Binding the strands and loops of a DUF6984 protein

The surface covered by this minibinder was a stretch of beta sheet and its surrounding loops on a DUF6984 domain-containing protein from Xanthomonas. It mixed exposed hydrophobic side chains with acidic and basic ones. All structures and binding effects described here were predicted by computation, and none was measured.

Target sequence: MNAAERSRARLREVAAVISFNLNSSHLSMGFNMRPLHAFERSLIQKVADLIPGPAGVVLRYDVDNASAVDCSSDYSKVLFIIDGYEIPPYHGQCHFPVEIRALDSDGGELTVIIYSDSNGRLFELEVIRWDGKAVIDPRRDTLDFY

Starting binder, 76 residues: MTEVERSVLRLINEELPYERPWEARQIFYRMRHAHKKGRPVDPEVIREFRDLMDEVAREYPGINLSDVRAFLRELQ

This is the structural model for those sequences.
Amino acid sequence: MNAAERSRARLREVAAVISFNLNSSHLSMGFNMRPLHAFERSLIQKVADLIPGPAGVVLRYDVDNASAVDCSSDYSKVLFIIDGYEIPPYHGQCHFPVEIRALDSDGGELTVIIYSDSNGRLFELEVIRWDGKAVIDPRRDTLDFY
Amino acid sequence: MTEVERSVLRLINEELPYERPWEARQIFYRMRHAHKKGRPVDPEVIREFRDLMDEVAREYPGINLSDVRAFLRELQ
């Protein structure tokens, strides 16, 4: 199987995970890979710079070589596909050791979390709104890293 | 984040099938947010989280809920 065929096979595996969690209309939209938004790239690059040692280096490489797949209608859940890396079967995920706070456009409080897969590779970005409402449009100028 | 909170989050993220971590995290952070602000956590939300984790433990018998119970006691 050549590299293009392996990439398509990996996409089918991701699609199977996503389709379990999404309806058919989101599956159609969410399985198209897109470039990372500038917000996503800069946020994850900042996290990588805050993490000492090899984990930060790997995260910096991963964010520079990733594509994104949207997994929710409010864009609060994003999966990453790293060029040349085959996503393993799901065996859990770990958050990177940087807490991120922000405010939504209406002032709602947000937590942003970056996850690795079981191999320590960039896996998921999640935006959690503390009052349980859907995410609207997080304000970049309110990002705080802890 | 307290050690109990970290332990619960580790359980959620590392021991559950993919779709369950997302649901559990949403409720966990809502409860943690209220508690950190000094507000009582809504008992219905506590019940919702407990019921979810109990359901998961029935599906995955190896899961130990002792830290979940400790976390929920801190909120009450």

The binder's second helix lay across the sheet. Its W22, R25 and Q26 converged on target E126, and R25 also reached target E124 and Y115. Farther along, binder Y29 covered target I113 and I128, and binder H33 rested against target W130. Binder N13, in the first helix, made a backbone hydrogen bond with target Q93, while Y18, in the connecting loop, sat against target K77, Y90 and F123. Every mutation below was in the binder, and each design was built on and compared with the best design so far.

When L16Y, E19D and R32Q were made, the binder was predicted to bind worse. In the loop, L16 had grazed target Y90 and E19 had leaned on target F20, while R32 in the second helix had been near the like charge of target R101. Removing that repulsion might have helped, but the design had no reliable pose, so contacts could not explain the loss.

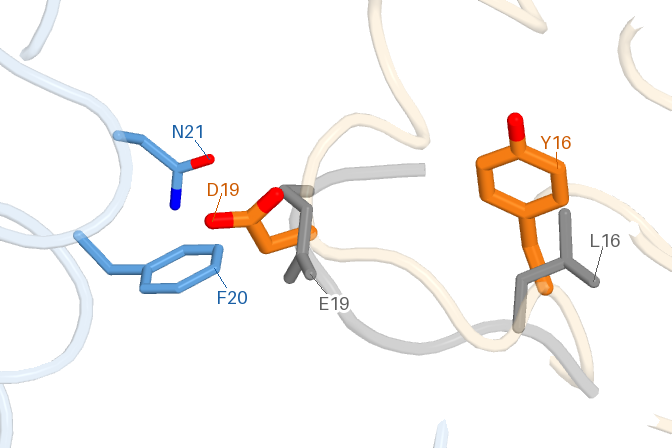
E19D and L16Y are overlaid on the earlier pose near target F20 and N21, with old side chains gray, new ones orange and target residues blue. In every panel, a dashed line is a polar contact in that particular model; only those that persist from model to model count as bonds in the text.

According to the structural model, N13S, E19K and Q26L together decreased binding. They shortened the residue against target Q93, reversed a loop charge and removed the amide that had hydrogen-bonded to target E126. The binder could not be placed with confidence, and no single mutation could be blamed. The starting design was kept.

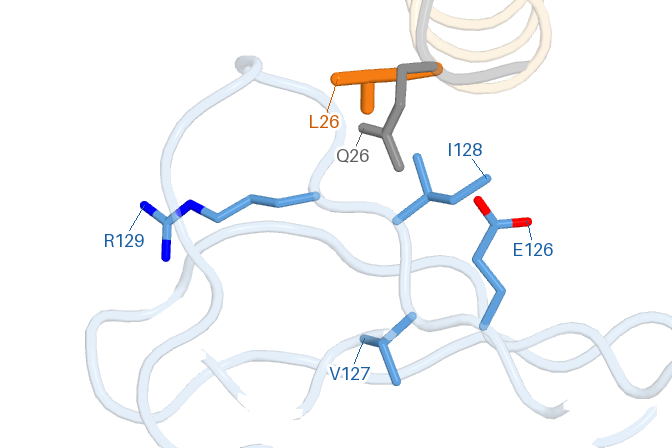
Q26L is overlaid on the earlier pose beside target E126, V127, I128 and R129.

Basically, W22H pushed predicted binding sharply upward. The tryptophan had packed against target K77 and E126 and hydrogen-bonded to E126. Histidine kept those contacts and added packing and a hydrogen bond with target S76. Its smaller ring, with two nitrogens available for hydrogen bonding, probably suited this polar patch better. Although binder Q26 lost its bond to target E126, this became the best design so far.

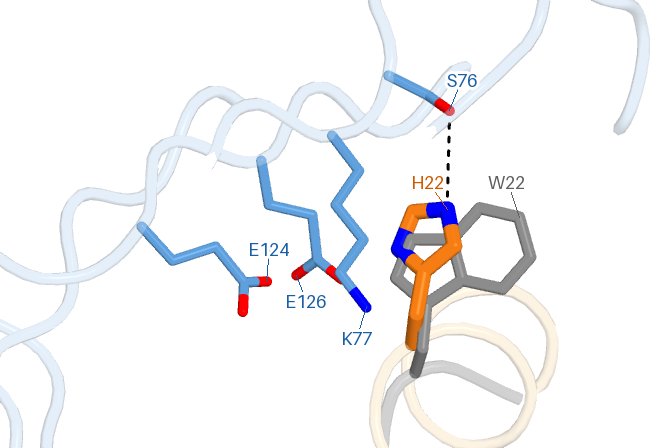
W22H is shown with target S76, K77, E124 and E126.

With N13E and R25Y, the binder was expected to bind far worse. N13 had lain against target Q93, and R25 had formed salt bridges with target E124 and E126 and a hydrogen bond with Y115. Tyrosine could not supply a positive charge to that acidic pair. This was a plausible cause, but the mutations came together and no dependable pose emerged.

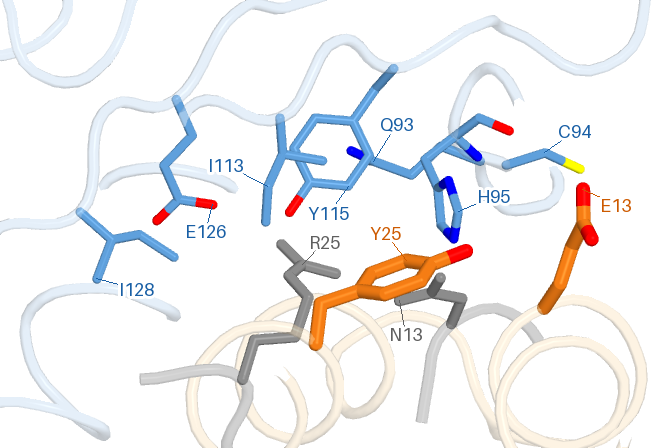
R25Y and N13E are shown with target residues including Q93, Y115 and E126.

In the model, L16D, E19R and P21E greatly decreased binding. L16 had only brushed target Y90, P21 had brushed Y90 and Q93, and E19 had no consistent partner at this stage. These light contacts did not explain the loss, and the new pose was uncertain. The mutations may have disturbed the turn into the second helix.

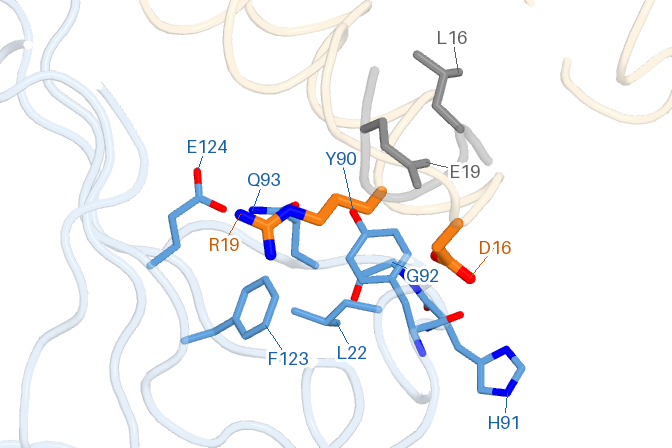
E19R and L16D are overlaid on the earlier pose near target L22, Y90, Q93 and F123.

R30Q pushed computed binding downward. The arginine, in the second helix, had rested on target G132, whereas glutamine lay against the neighboring D131. A long, positively charged side chain may have suited this acidic target loop better, but no salt bridge had been seen, and the small change in contacts did not clearly explain the loss. R30 stayed.

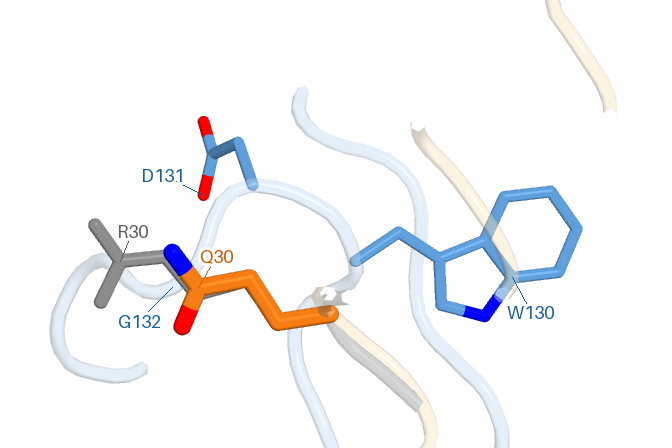
R30Q is shown with target W130, D131 and G132, with the earlier binder overlaid on the new pose.

P17K, Y18W and R30P drove predicted binding steeply downward. P17 had skimmed target Y90, Y18 had hydrogen-bonded to target K77 and packed against Y90 and F123, and R30 had touched target G132. A larger ring might have fitted poorly, and proline tends to break a helix, but there was no trustworthy pose in which to check either idea.

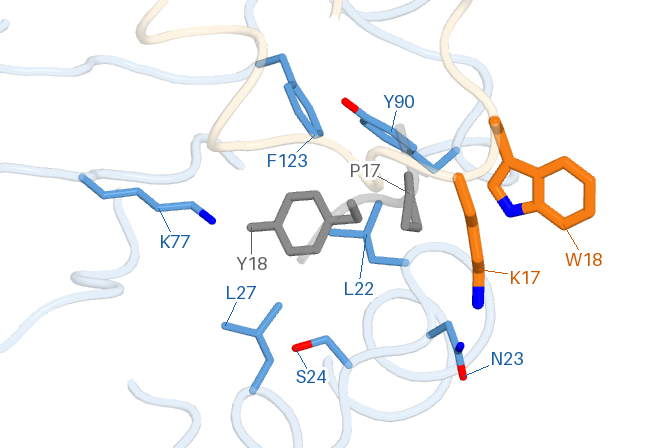
Y18W and P17K are overlaid on the earlier pose near target residues including L22, K77, Y90 and F123.

When E14Q and Q26K were made, the binder was predicted to bind better. E14, in the first helix, had hardly reached target G92 and Q93, whereas glutamine hydrogen-bonded to the Q93 backbone. An amide can donate a hydrogen bond where a carboxylate cannot, which may have helped. K26 touched target I128 less than Q26 had, binder Y29 lost contact with target I113, and binder R30 gained contact with target D131. Neither mutation was isolated, and both were carried forward with W22H.

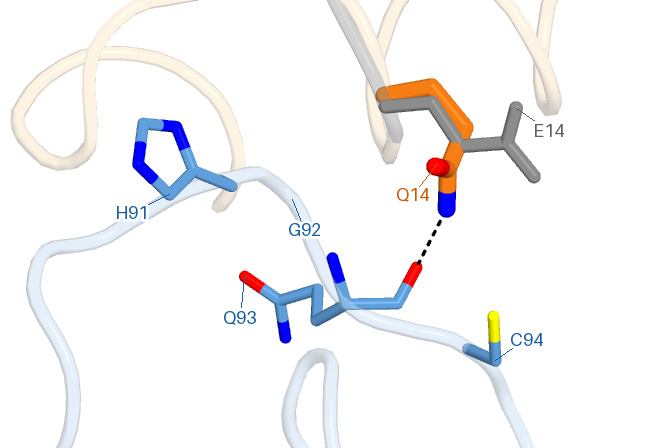
E14Q is shown beside target H91, G92, Q93 and C94.

According to the structural model, H33K decreased binding. Like histidine, lysine lay against target W130, and it added a salt bridge with target E109. However, binder K36 now sat close to the like charge of target R101. The new salt bridge apparently did not make up for that repulsion or for the loss of a ring beside the tryptophan.

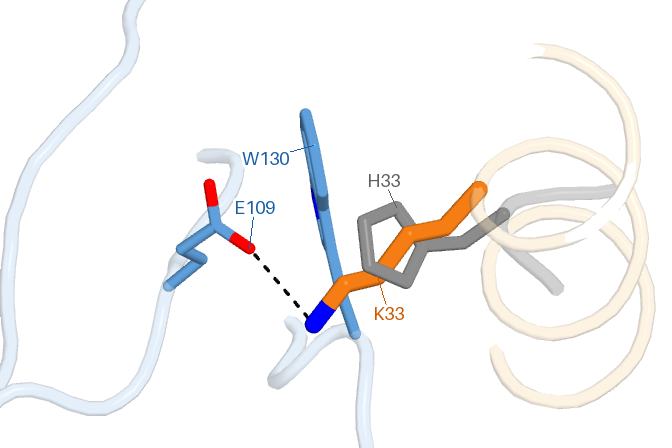
H33K is shown with target E109 and W130.

Together, E19D, H33K and K37N pushed computed binding downward. D19 lost the contact that E19 had made with target F20, and N37 lost the faint contact of K37 with target E109. K33 stayed against target W130, without a salt bridge. Binder Y18 also gave up its hydrogen bond to target K77 and its packing on F123, so the cost may have been spread across the interface.

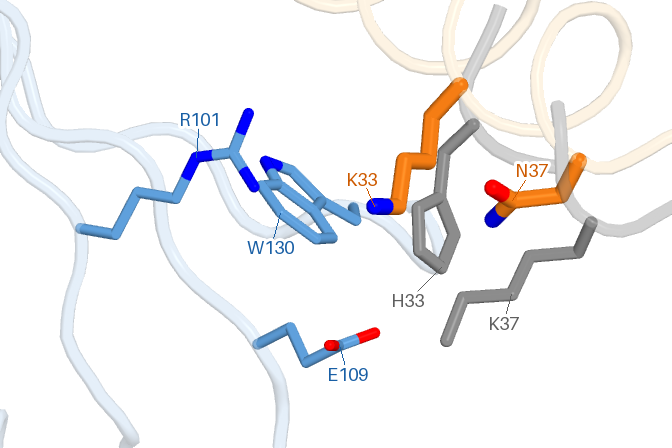
H33K and K37N are shown with target R101, E109 and W130.

With K26I, the binder was expected to bind worse. Isoleucine packed against target I128, which lysine had scarcely reached. That hydrophobic pairing looked favorable, so the contacts did not explain the result. K26 stayed.

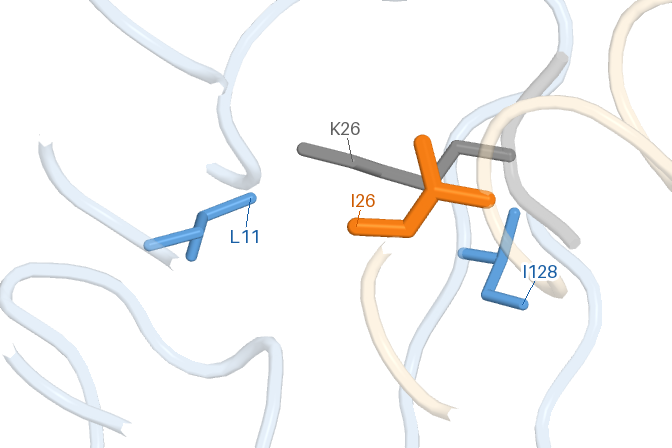
K26I is shown with target L11 and I128.

In the model, R30Q, H33F and D54E increased binding. Q30 kept the arginine's contacts with target D131 and G132, and position 54, in the third helix, had no stable target contact before or after. Phenylalanine took the place of histidine against target W130, where a more hydrophobic ring plausibly fitted better, though the gain belonged to the set. Elsewhere, binder Y18 reached target L27, binder Y29 regained target I113, and binder K37 settled against target W130. This became the best design so far.

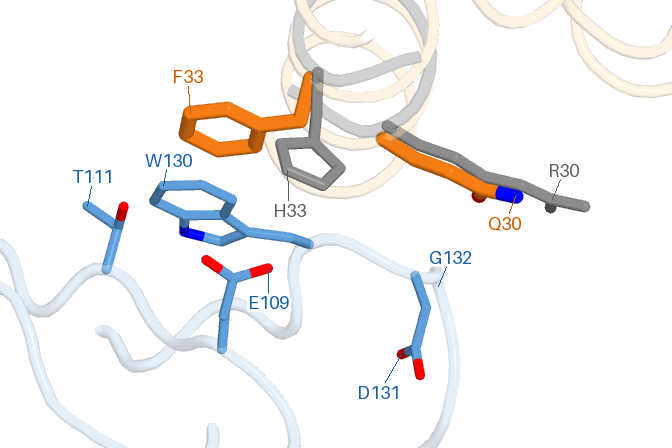
R30Q and H33F are shown with target E109, T111, W130, D131 and G132.

Basically, E19D and F33K pushed predicted binding far downward. E19 had by now been resting on target S24, and the shorter aspartate lost that contact. K33 touched target W130 and paired with E109, but the binder shifted. Although its K26 gained packing on target I128, its Y18 left target S24 and L27, and its K37 left W130. Again, a new salt bridge seemed a poor trade.

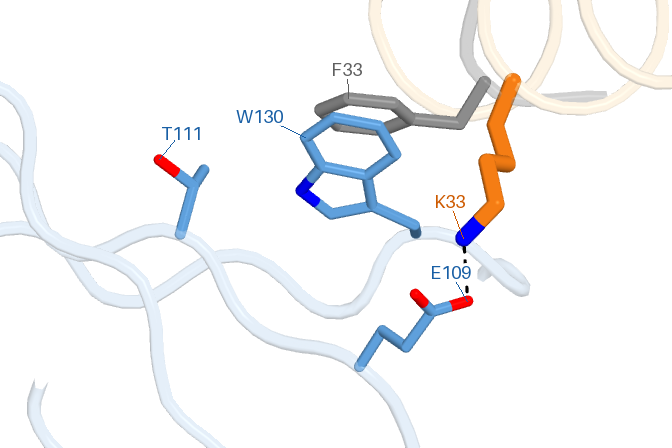
F33K is shown with target E109, T111 and W130.

When E19D and K37F were made, the binder was predicted to bind much worse. F37 stayed against target W130 but could not keep the lysine's salt bridge with E109, and D19 lost target S24. In the shifted pose, binder R39 paired with E109 instead and binder F33 reached target T111. Binder Y18, however, came away from target L22, S24 and L27, which may have outweighed those gains.

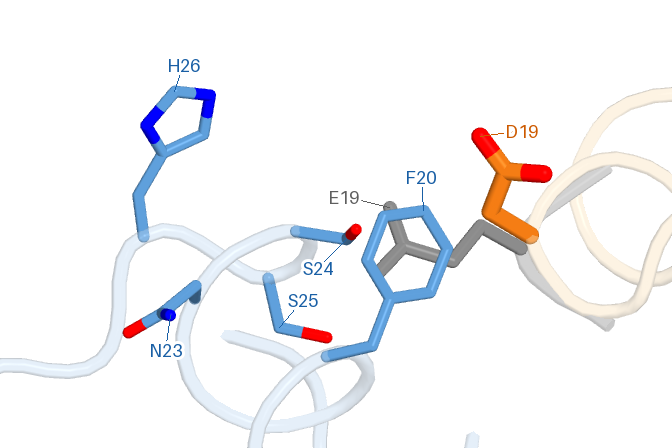
E19D is shown with target F20, N23, S24, S25 and H26.

According to the structural model, Q30R left binding about the same. Either side chain lay against target D131 and G132, although binder Y18 lost its contact with target L27. The earlier advantage of arginine therefore seemed to depend on the rest of the binder, and R30Q was unlikely to have driven the gain it shared with H33F and D54E. Q30 was kept.

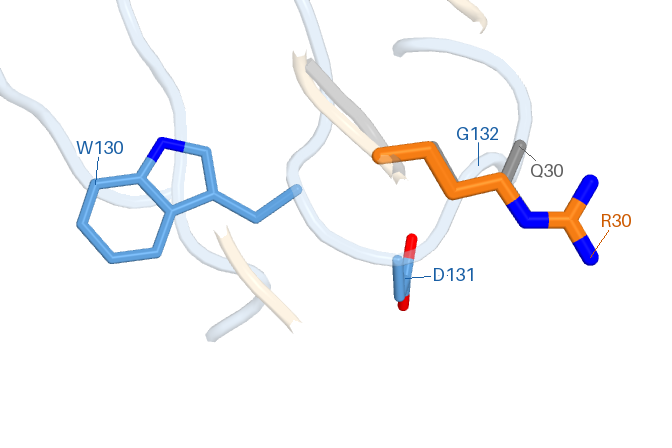
Q30R is shown with target W130, D131 and G132.

On its own, E19D moved predicted binding downward. Aspartate gave up the packing on target S24 and only grazed F20, while neighboring binder Y18 lost target L22, S24 and L27. Since the charge was unchanged, the extra methylene of glutamate probably mattered for seating this loop. It also suggested that E19D had contributed to the earlier losses in which it appeared.

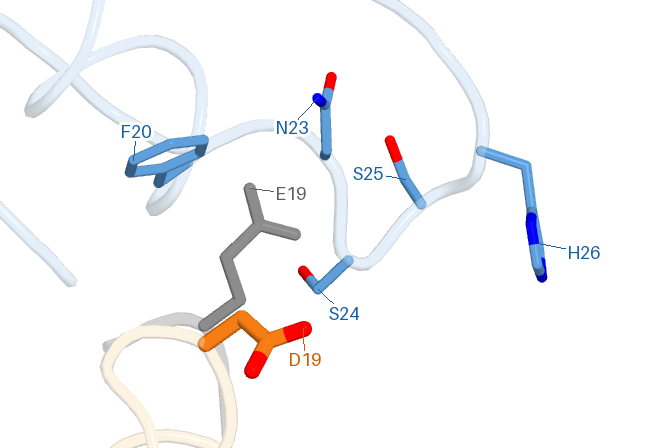
E19D is shown beside target F20 and N23 through H26.

With F33K, Y60H and A70R, the binder was expected to bind far worse. Positions 60, in a loop, and 70, in the fourth helix, had no lasting target contact in either form. K33 still touched target W130, but binder K37 no longer did, and binder Y18 lost target S24 and L27. Removing the ring was a likely cause, although the other mutations could have affected the binder's fold.

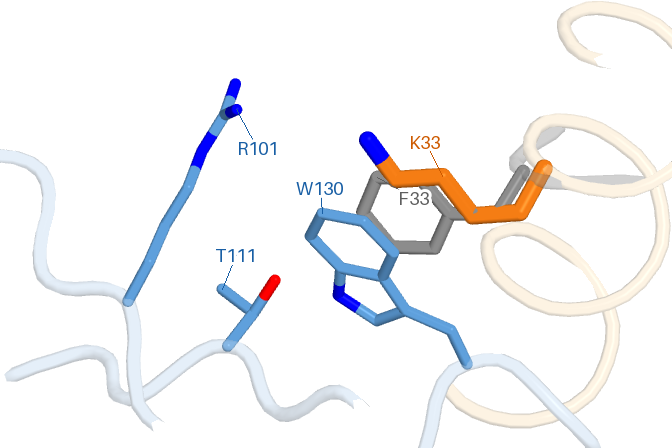
F33K is shown with target R101, T111 and W130.

In the model, E19D, F33K and K37N strongly decreased binding. K33 took over the salt bridge with target E109 and stayed against W130, while N37 reached neither and D19 lost target S24. The binder moved, bringing its K26 onto target I128 and drawing its Y18 off target L22, S24 and L27. A lysine at position 33 apparently could not stand in for the ring and lysine together, though E19D clouded the comparison.

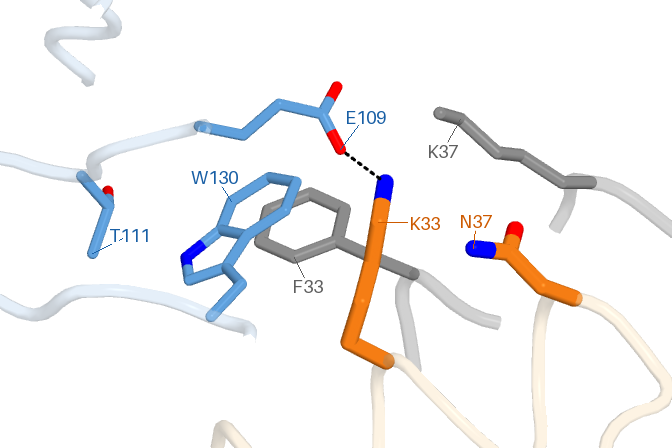
F33K and K37N are shown with target E109, T111 and W130.

S7A and F33K pushed computed binding downward. Position 7, in the first helix, had no regular target partner as serine or alanine. K33 lay against target W130 and paired with E109, while binder K37 lost its packing on W130. As in the other designs with K33, the result suggested that a ring served this position better than a flexible, charged chain.

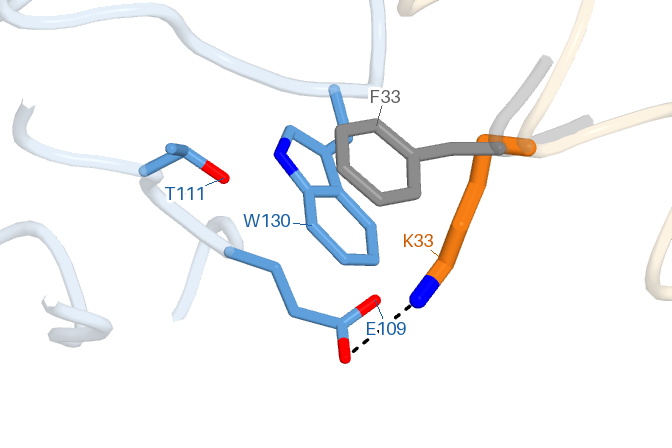
F33K is shown beside target E109, T111 and W130.

The best design overall carried E14Q, W22H, Q26K, R30Q, H33F and D54E. It was predicted to bind far better than the starting design, and its interface was modelled with confidence.

Final binder: MTEVERSVLRLINQELPYERPHEARKIFYQMRFAHKKGRPVDPEVIREFRDLMEEVAREYPGINLSDVRAFLRELQ

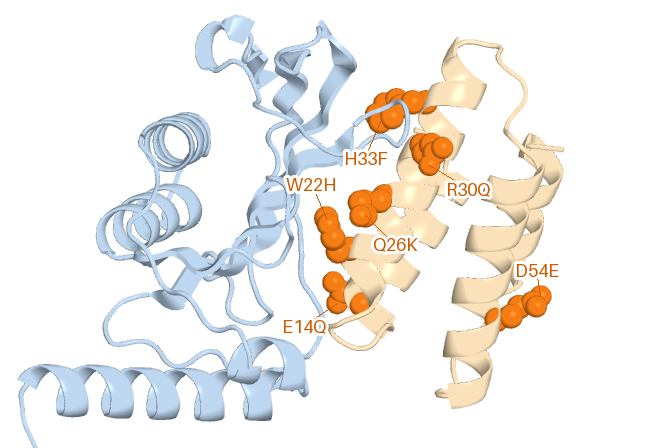
The final complex is shown with the target pale blue, the binder pale orange and the side chains that differ from the start as orange spheres.

The predictions favored a helix that matched the polar and hydrophobic patches of the sheet in turn. The clearest gain came from binder H22, a small polar ring linking target S76 and E126. Beside it, binder R25 supplied a positive charge to target E124 and E126, and aromatic Y29 covered target I113 and I128, though neither was tested alone. Near target W130, the favored arrangement was a ring at binder position 33, with lysine at 37 reaching target E109. At the other end, binder N13 and Q14 hydrogen-bonded to the backbone of target Q93, while binder Y18 packed among target L22, L27, Y90 and F123, apparently helped by the full length of E19.

The predictions disfavored aspartate at binder position 19, isoleucine at 26 and lysine at 33, while position 30 accepted glutamine or arginine in the final setting. Combinations that removed R25, reworked the loop around Y18 or put proline inside the second helix also fared poorly. An added salt bridge or hydrophobic contact was not enough in itself to improve predicted binding.